Substitutions in a minibinder against an ArsR family regulator

The target is an ArsR family transcriptional regulator from the Terrabacteria group.

Target sequence: MKQCMAEIPRVCSGDIPLYDSAETERLAITAKALSDPIRIQMVHFLQNRSDLCTCEFEELLGLAQSKVSYHLKILLQAELIEREIHGSWSHYKLRNRDVLDKLKTLSLSRV

Starting minibinder sequence: SLFDFESPEDARRFGERRAEETLGPGAAELFREVFERVRRETGQDDPETLFFAAAIVLLLILDRNKS

This is the structural model for those sequences.
């Protein structure tokens, strides 16, 4: 007899539910924003730091400011990061840090 | 690169196993569905990029459905 998982909705029926149309669009936006190794790397940097400014991303990635700003805009539009002003500089941080901290558990590799 | 995935299928199976171990029964099937949806939506073929995109999307969906 299958037991429903309390924390994973809609798996009890044996069907994998499609989310409503608003969630389908959000899933597409998020998936596309993360479908670039540079943006995955930016997320990794933010998992290891509380926040980073544009110039720190330039240094870490070896990319020009315009390319870093392009990628930051995509992550912002997907609501994966947020922008904070520290003095005269923009800093960026993960929007859903508690949720994304679980990524470390999911990505733990048995060597 | 954080992983030595040999293929997208390798990344999918790894993610399925981790989801089941971490989130409990049924999570492997949910991860597989998200992984395949991300692959379709993006056309991405890099296994590590697919794994992380699918894992992040899964976590965000589950968080939003917890209300």
């Amino acid at each position: 007899m299958k037991q429903c998982m309390a924390e994973i909705p809609r798996v009890c029926s044996g069907d994998i539910p499609l989310y409503d149309s608003a969630e389908t669009e959000r899933l597409a936006i998020t998936a596309k924003a993360l479908s670039d190794p540079i943006r995955i790397q930016m997320v990794h940097f933010l998992q290891n730091r509380s926040d980073l400014c544009t110039c720190e991303f330039e240094e870490l990635l070896g990319l020009a400011q315009s390319k870093v700003s392009y990628h930051l805009k995509i992550l912002l539009q997907a609501e994966l990061i947020e922008r904070e002003i520290h003095g005269s500089w923009s800093h960026y941080k993960l929007r859903n840090r508690d949720v994304l901290d679980k990524l470390k558990t999911l990505s733990l590799s048995r060597v | 690169s954080l992983f030595d995935f040999e293929s997208p299928e390798d990344a999918r199976r790894f993610g399925e196993r981790r989801a089941e171990e971490t989130l409990g029964p049924g999570a492997a099937e949910l991860f597989r569905e998200v992984f395949e949806r991300v692959r379709r939506e993006t056309g991405q073929d890099d296994p590590e990029t697919l794994f992380f995109a699918a894992a992040i999307v899964l976590l965000l969906i589950l968080d939003r459905n917890k209300s």

All complexes described here are computer models, and the binding outcomes are predicted from them rather than measured.

1. The first candidate carries P25V+F52K. In the starting binder, loop residue Pro25 grazes target Met5, while Phe52 in helix 3 lies against target Ile40, His44, Leu103 and Ser107. With the binder so modified, its predicted affinity falls sharply. Val25 has no lasting partner, and Lys52 keeps only Ile40. A charge in this largely nonpolar patch is a likely cause, although the loss of proline may also matter.

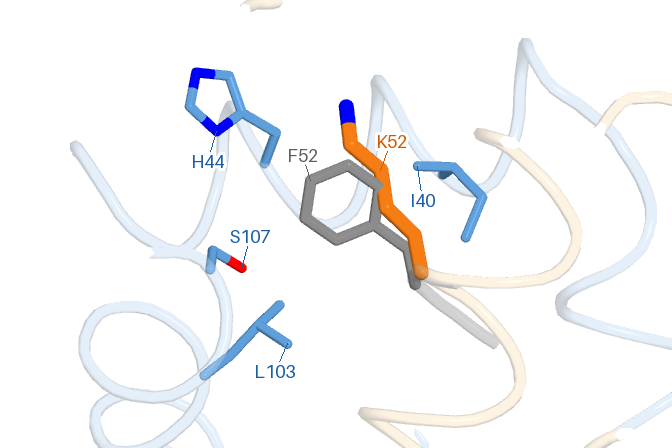
F52K beside target Ile40, His44, Leu103 and Ser107, with the old side chain gray, the new one orange and target residues blue. The close-ups each come from a single predicted structure, whose polar contacts are dashed; only those that persist from model to model count as bonds in the text.

2. F52Y adds a hydroxyl to the same binder ring, which meets target Ile40, His44, Leu103 and Ser107. The binder's modelled grip stays about as it was. Tyr52 retains all these partners, suggesting that the patch accepts either aromatic ring. The starting design remains the running best.

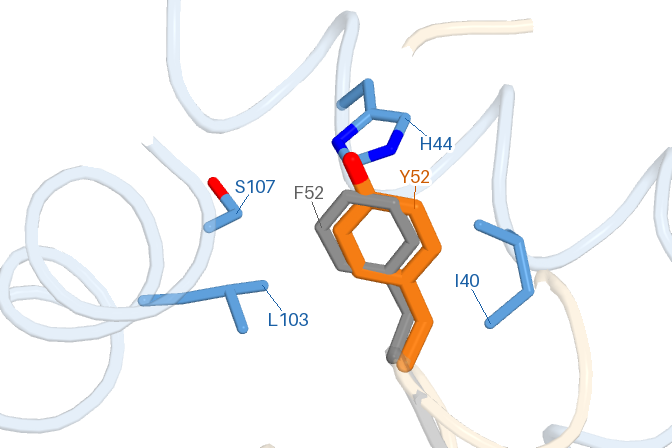
F52Y with target Ile40, His44, Leu103 and Ser107.

3. G24L places a side chain on a binder loop glycine that has no steady contact with the target. The substitution leaves the predicted stability of the complex essentially unchanged. Leu24 reaches target Ile8, but an added contact need not bring a net gain, and it is not kept.

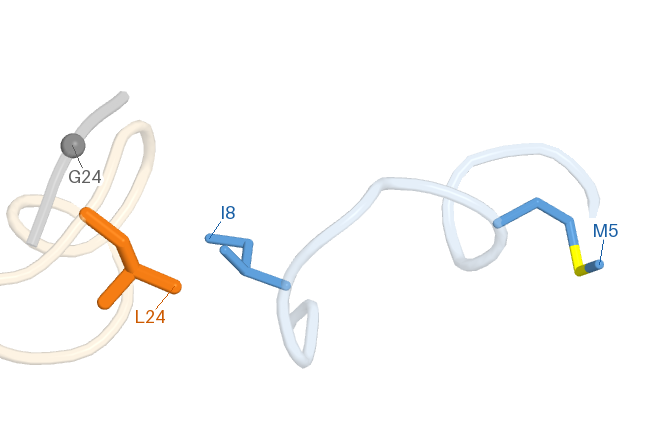
G24L with target Met5 and Ile8.

4. F51S+A55F removes one ring from binder helix 3 and adds another a turn later. Phe51 rests on target Ser107, and Ala55 lightly brushes target Leu103 and Leu106. For this binder, the pair is predicted to hinder binding severely. Ser51 only grazes target Leu108, while Phe55 presses on Leu103, Leu106 and Leu108. Binder Gln44 also loses a hydrogen bond to target Ser35. The new ring may crowd the interface, but its effect cannot be separated from the removal of Phe51.

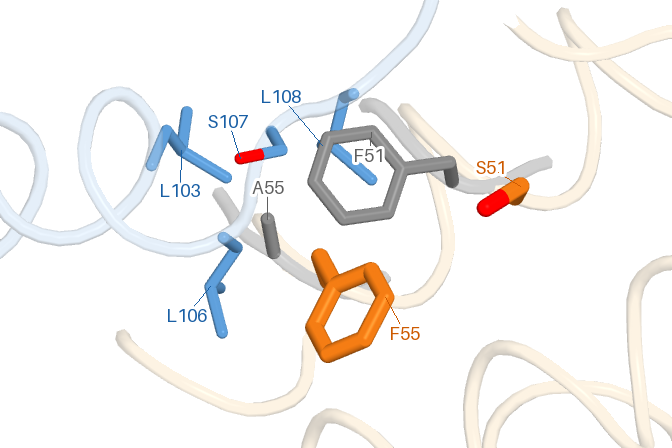
F51S+A55F with target Leu103, Leu106, Ser107 and Leu108.

5. L2M+E36R changes binder Leu2, a loop residue lying against target His44, and Glu36, which sits in helix 2 without a regular target partner. Once both substitutions are made, the predicted interaction is strengthened. Met2 only skims His44 and Arg36 makes no steady contact, so the contacts do not explain the gain or show which change supplies it. This candidate becomes the running best.

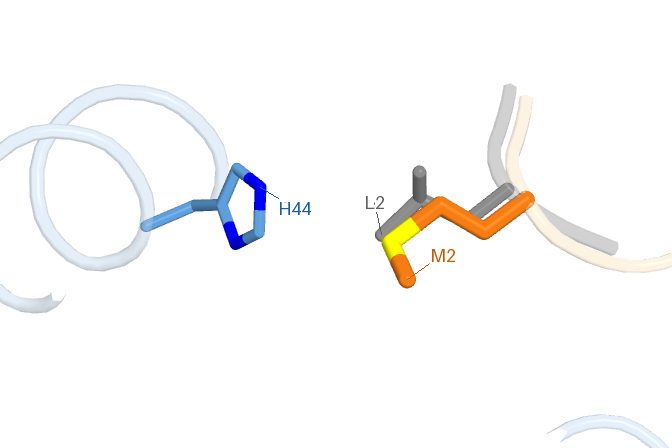
L2M with target His44.

6. S67Q alters the binder's last residue, which has no persistent contact with the target. Predicted affinity holds steady. Gln67 likewise finds no partner, which probably explains why the exchange matters little, and serine is retained.

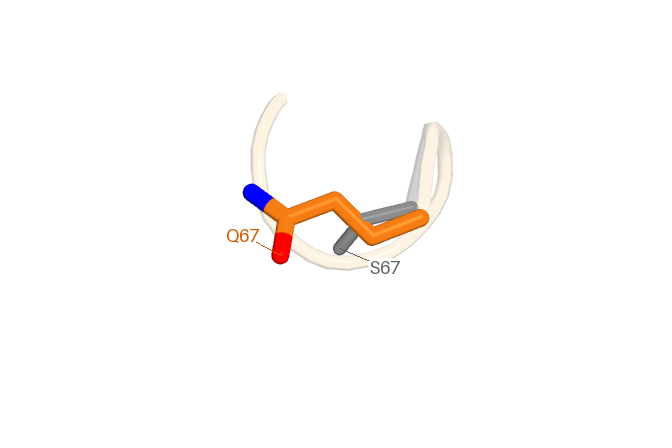
S67Q, with no target residue near enough to be drawn.

7. V57W enlarges a valine in binder helix 3 that sits against target Leu27 and Thr30. The computed grip is thereby greatly loosened. Trp57 meets target Tyr19, Thr24 and Leu27, but the binder shifts, and Arg37, Val38 and Glu41 of its helix 2 lose target Leu27, Ala31 and Ala28, respectively. The indole seems too bulky to fit without displacing its neighbours.

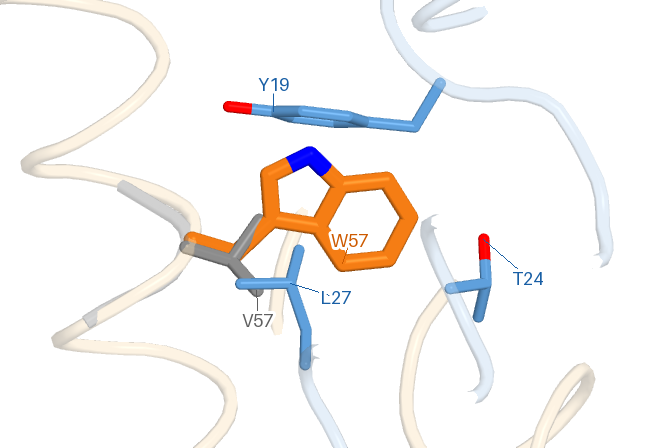
V57W with target Tyr19, Thr24 and Leu27, the old binder laid onto the new pose.

8. I56A shortens a side chain in binder helix 3 that nestles among target Leu34, Leu100 and Leu103. The substitution destabilizes the modelled complex. Ala56 reaches only Leu103. A methyl group probably leaves this hydrophobic pocket underfilled, and new contacts elsewhere, such as binder Val57 with target Ala31, do not make up for it.

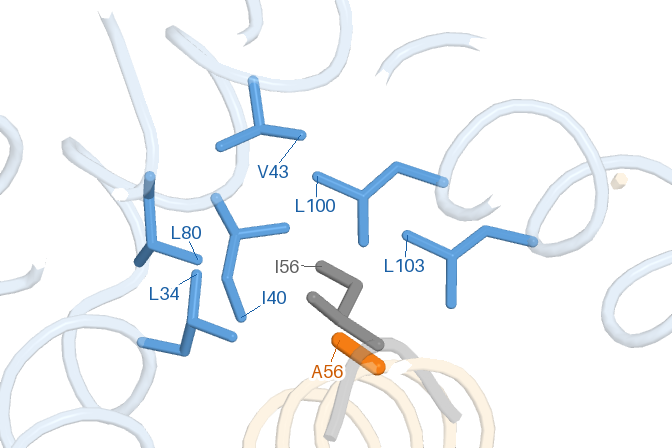
I56A with target residues including Leu34, Leu100 and Leu103.

9. E29Q removes the charge from a residue in binder helix 2 that touches target Gly14. It is predicted to be binding-neutral. Gln29 makes only glancing contact with target Ser13 and Gly14, and the charge appears to contribute little beside this loop. The running best keeps its glutamate.

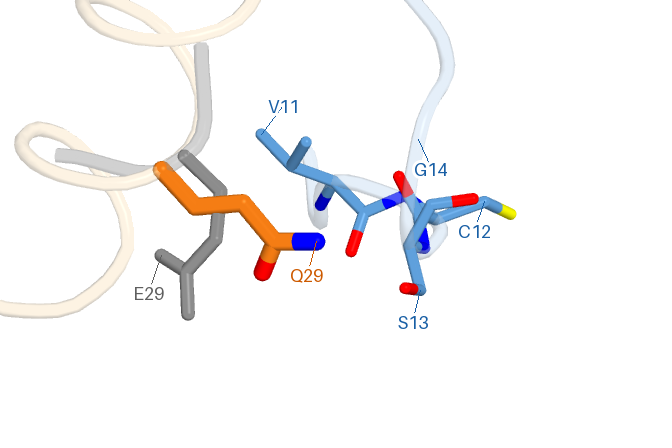
E29Q with target Val11, Cys12, Ser13 and Gly14.

10. I56V takes a single carbon from binder Ile56, which contacts target Leu34, Leu100 and Leu103. Once it is made, the computed interaction is undermined. Val56 still touches the same leucines, although binder Phe52 loses target Ser107. Taken with I56A, this suggests that the pocket needs the volume of isoleucine: a side chain can keep its partners yet fit them less snugly.

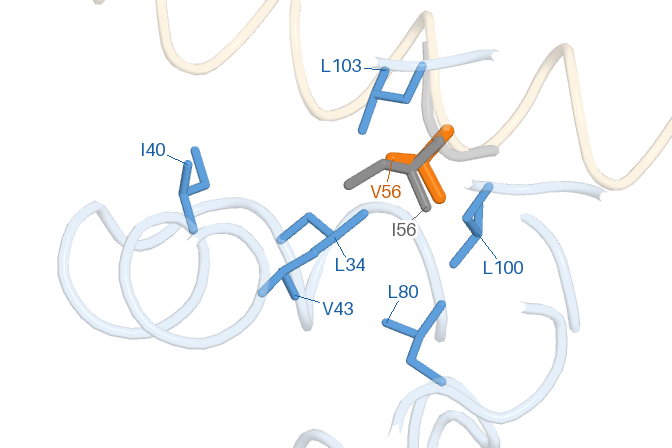
I56V with target residues including Leu34, Leu100 and Leu103.

11. E33D+Q44Y changes binder Glu33 in helix 2, which touches target Ile16, and loop residue Gln44, which hydrogen-bonds to the backbone and side chain of target Ser35. Predicted affinity falls steeply. Asp33 merely brushes target Ser13 and Ile16, while Tyr44 bonds to the backbone of target Thr24 and Ala28 in a shifted pose. The glutamine amide, both a donor and an acceptor, may help hold the binder in register, though neither substitution is tested alone.

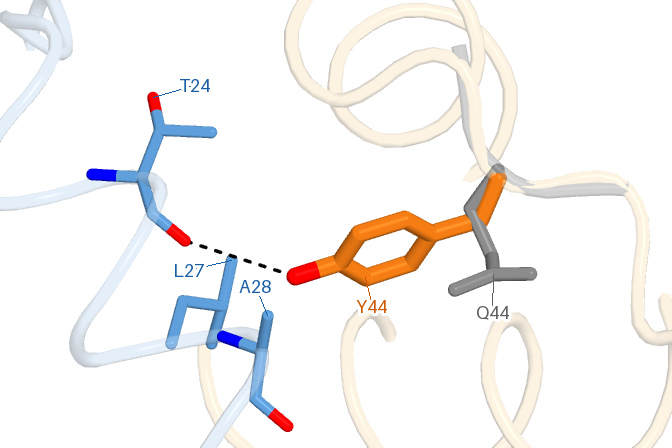
Q44Y with target Thr24, Leu27 and Ala28, the old binder laid onto the new pose.

12. F3L+F52Q replaces two binder rings: Phe3, in a loop beside target Ser107, and Phe52, which in the running best meets target Ile40, Leu103 and Ser107. The predicted grip is loosened. Leu3 keeps Ser107, whereas Gln52 touches Ile40 and hydrogen-bonds to target His44 but gives up Leu103 and Ser107. That bond probably cannot repay the lost aromatic packing, although F3L may share the cost.

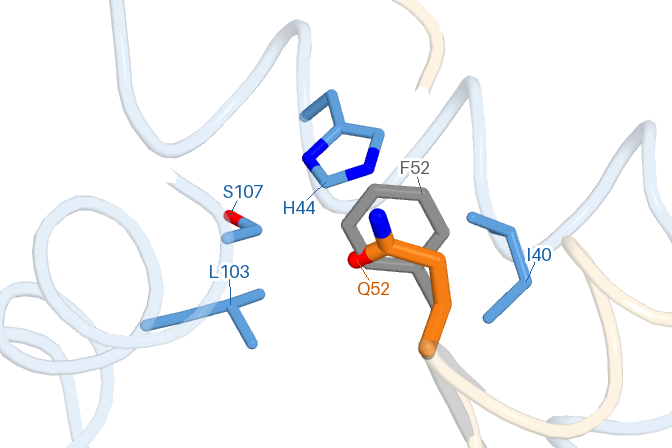
F52Q with target Ile40, His44, Leu103 and Ser107.

13. R37F exchanges an arginine in binder helix 2, lying against target Leu27, for an aromatic residue. The substitution stabilizes the modelled complex. Phe37 keeps Leu27 and adds target Ile16 and Ala28, a nonpolar surface that plausibly suits a ring better than a charged group. Elsewhere, binder Leu62 and Asn65 gain target Ile8 and Pro9, while binder Val57 loses target Leu27 and Thr30. R37F joins L2M+E36R in the running best.

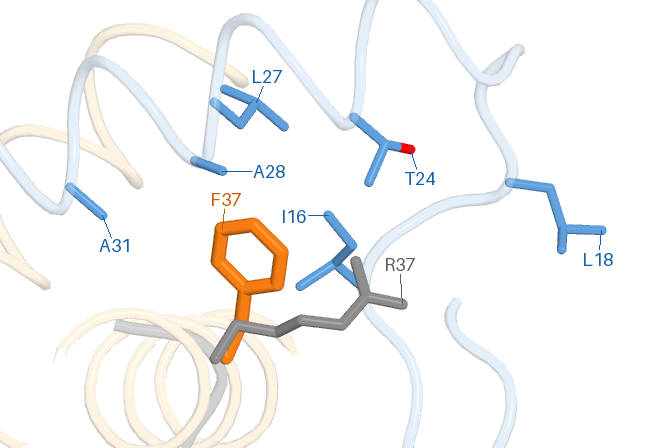
R37F with target residues including Ile16, Leu27 and Ala28.

14. F52Y is now made in the new running best, where binder Phe52 contacts target Ile40, His44, Leu103 and Ser107. For this binder it is predicted to be binding-neutral. Tyr52 preserves those contacts, again implying that the ring matters and the hydroxyl adds little. Phenylalanine stays.

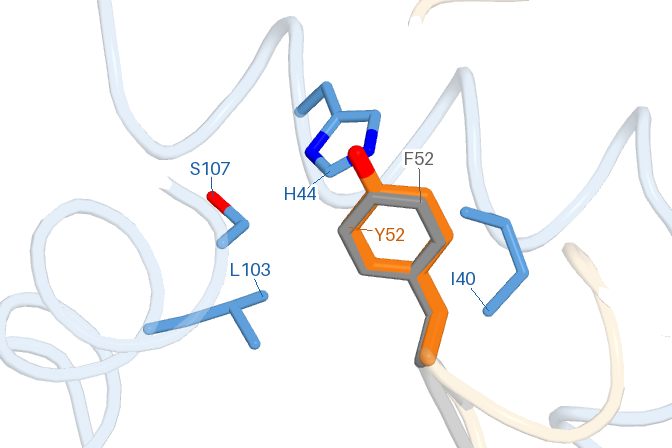
F52Y beside target Ile40, His44, Leu103 and Ser107.

15. F3Y adds a hydroxyl to the binder loop ring that rests on target Ser107. The computed interaction remains much as in the running best. Tyr3 hydrogen-bonds to the Ser107 backbone and also touches target Ser109. The new bond may simply replace one made with water, and the substitution is not carried forward.

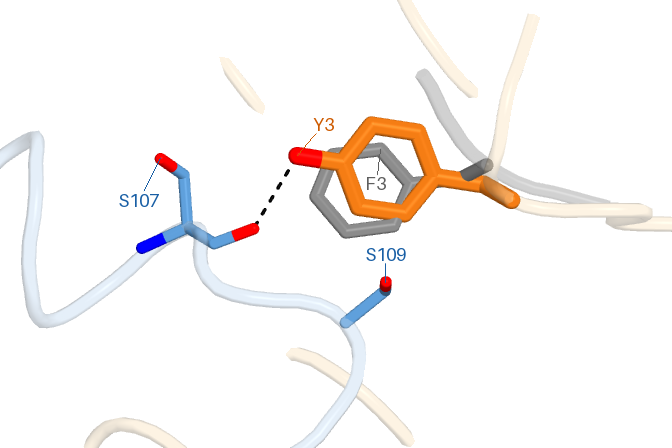
F3Y with target Ser107 and Ser109.

16. L59K puts a charge in binder helix 3, where Leu59 lies against target Lys102, Leu103 and Leu106. With this modification, expected affinity drops a long way. Lys59 contacts target Val99, Lys102 and Leu103 but no longer Leu106, and binder Arg18 trades its backbone bond with target Leu108 for a bond to Ser109. An amine among nonpolar groups, close to another lysine, is probably costly.

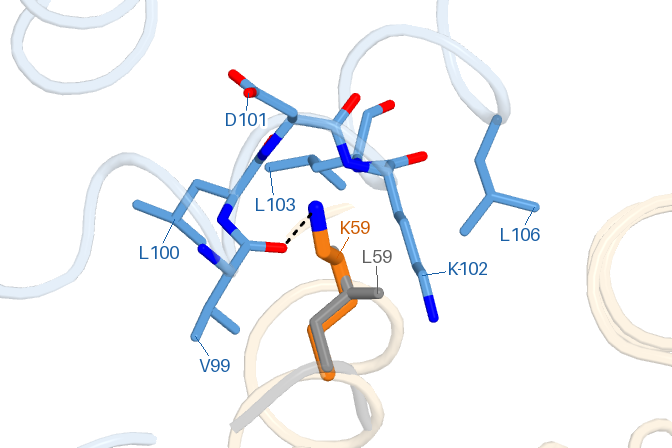
L59K with target residues including Val99, Lys102, Leu103 and Leu106.

17. A19Y enlarges an alanine in binder helix 1 that just reaches target Leu106. The modelled grip is thereby weakened. Tyr19 makes fuller contact with Leu106, but binder Phe14, Thr22 and Phe51 lose target Ser109, Thr105 and Ser107, respectively. The ring may act as a wedge against this end of the target.

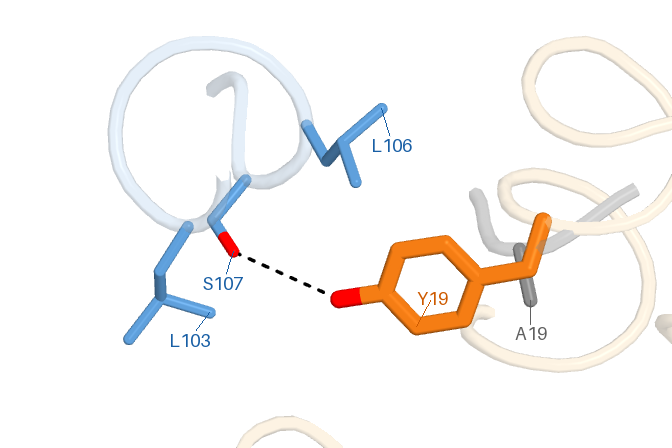
A19Y with target Leu103, Leu106 and Ser107.

18. R18G+L59V shortens two binder residues. Arg18 in helix 1 hydrogen-bonds to the backbone of target Thr105 and Leu108 and leans on Leu106, while Leu59 meets target Lys102, Leu103 and Leu106. The pair is predicted to hinder binding. Gly18 only grazes target Leu106 and Ser109, and Val59 contacts target Val99 alone. Lost hydrogen bonds, reduced packing and a glycine within a helix could each contribute.

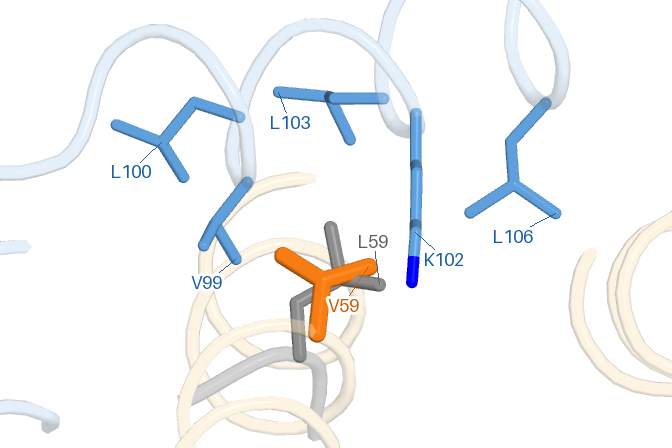
L59V with target residues including Val99, Lys102, Leu103 and Leu106.

19. T49I replaces a threonine in binder helix 3 that touches target Ser35 and Asp36. The predicted stability of the complex is about the same. Ile49 contacts target Ser35 and Pro37, while binder Gln44 loses its bond to the Ser35 backbone, so gain and loss may cancel. Threonine is kept.

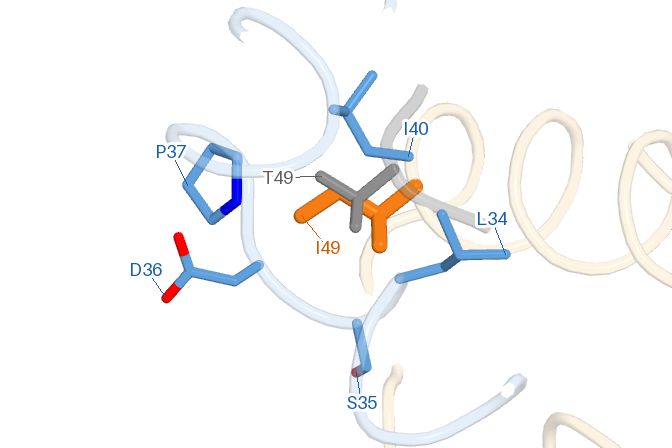
T49I with target residues including Ser35, Asp36 and Pro37.

The best design overall is candidate 13, which carries L2M+E36R+R37F and is predicted to bind far better than the starting design, with a confidently modelled interface.

Final sequence: SMFDFESPEDARRFGERRAEETLGPGAAELFREVFRFVRRETGQDDPETLFFAAAIVLLLILDRNKS

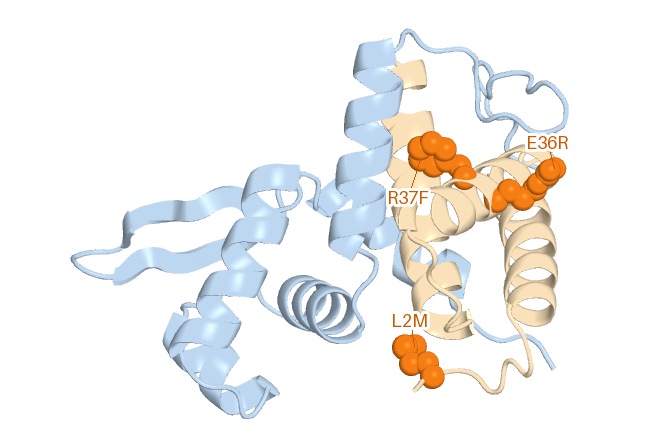
The whole final complex, with the target pale blue, the binder pale orange and the side chains changed by L2M+E36R+R37F as orange spheres.

Against this target, the predictions favor a closely fitted nonpolar face on binder helix 3. Position 52 suits phenylalanine or tyrosine against target Ile40, His44 and Leu103. Position 56 prefers isoleucine to smaller residues among target Leu34, Leu100 and Leu103, and position 59 suits leucine beside target Leu103 and Leu106. On helix 2, Phe37 extends the packing over target Ile16, Leu27 and Ala28. Binder Met2 and Arg36 are favored as a pair, for no evident structural reason.

The predictions also support keeping binder Arg18 bonded to the backbone of target Thr105 and Leu108, and binder Gln44 bonded to target Ser35, although that evidence comes from paired substitutions. They disfavor lysine at binder position 59, probably lysine or glutamine at 52, and large rings at 19, 57 and perhaps 55. Extra contacts from the binder's loops, as at positions 3 and 24, bring little predicted benefit.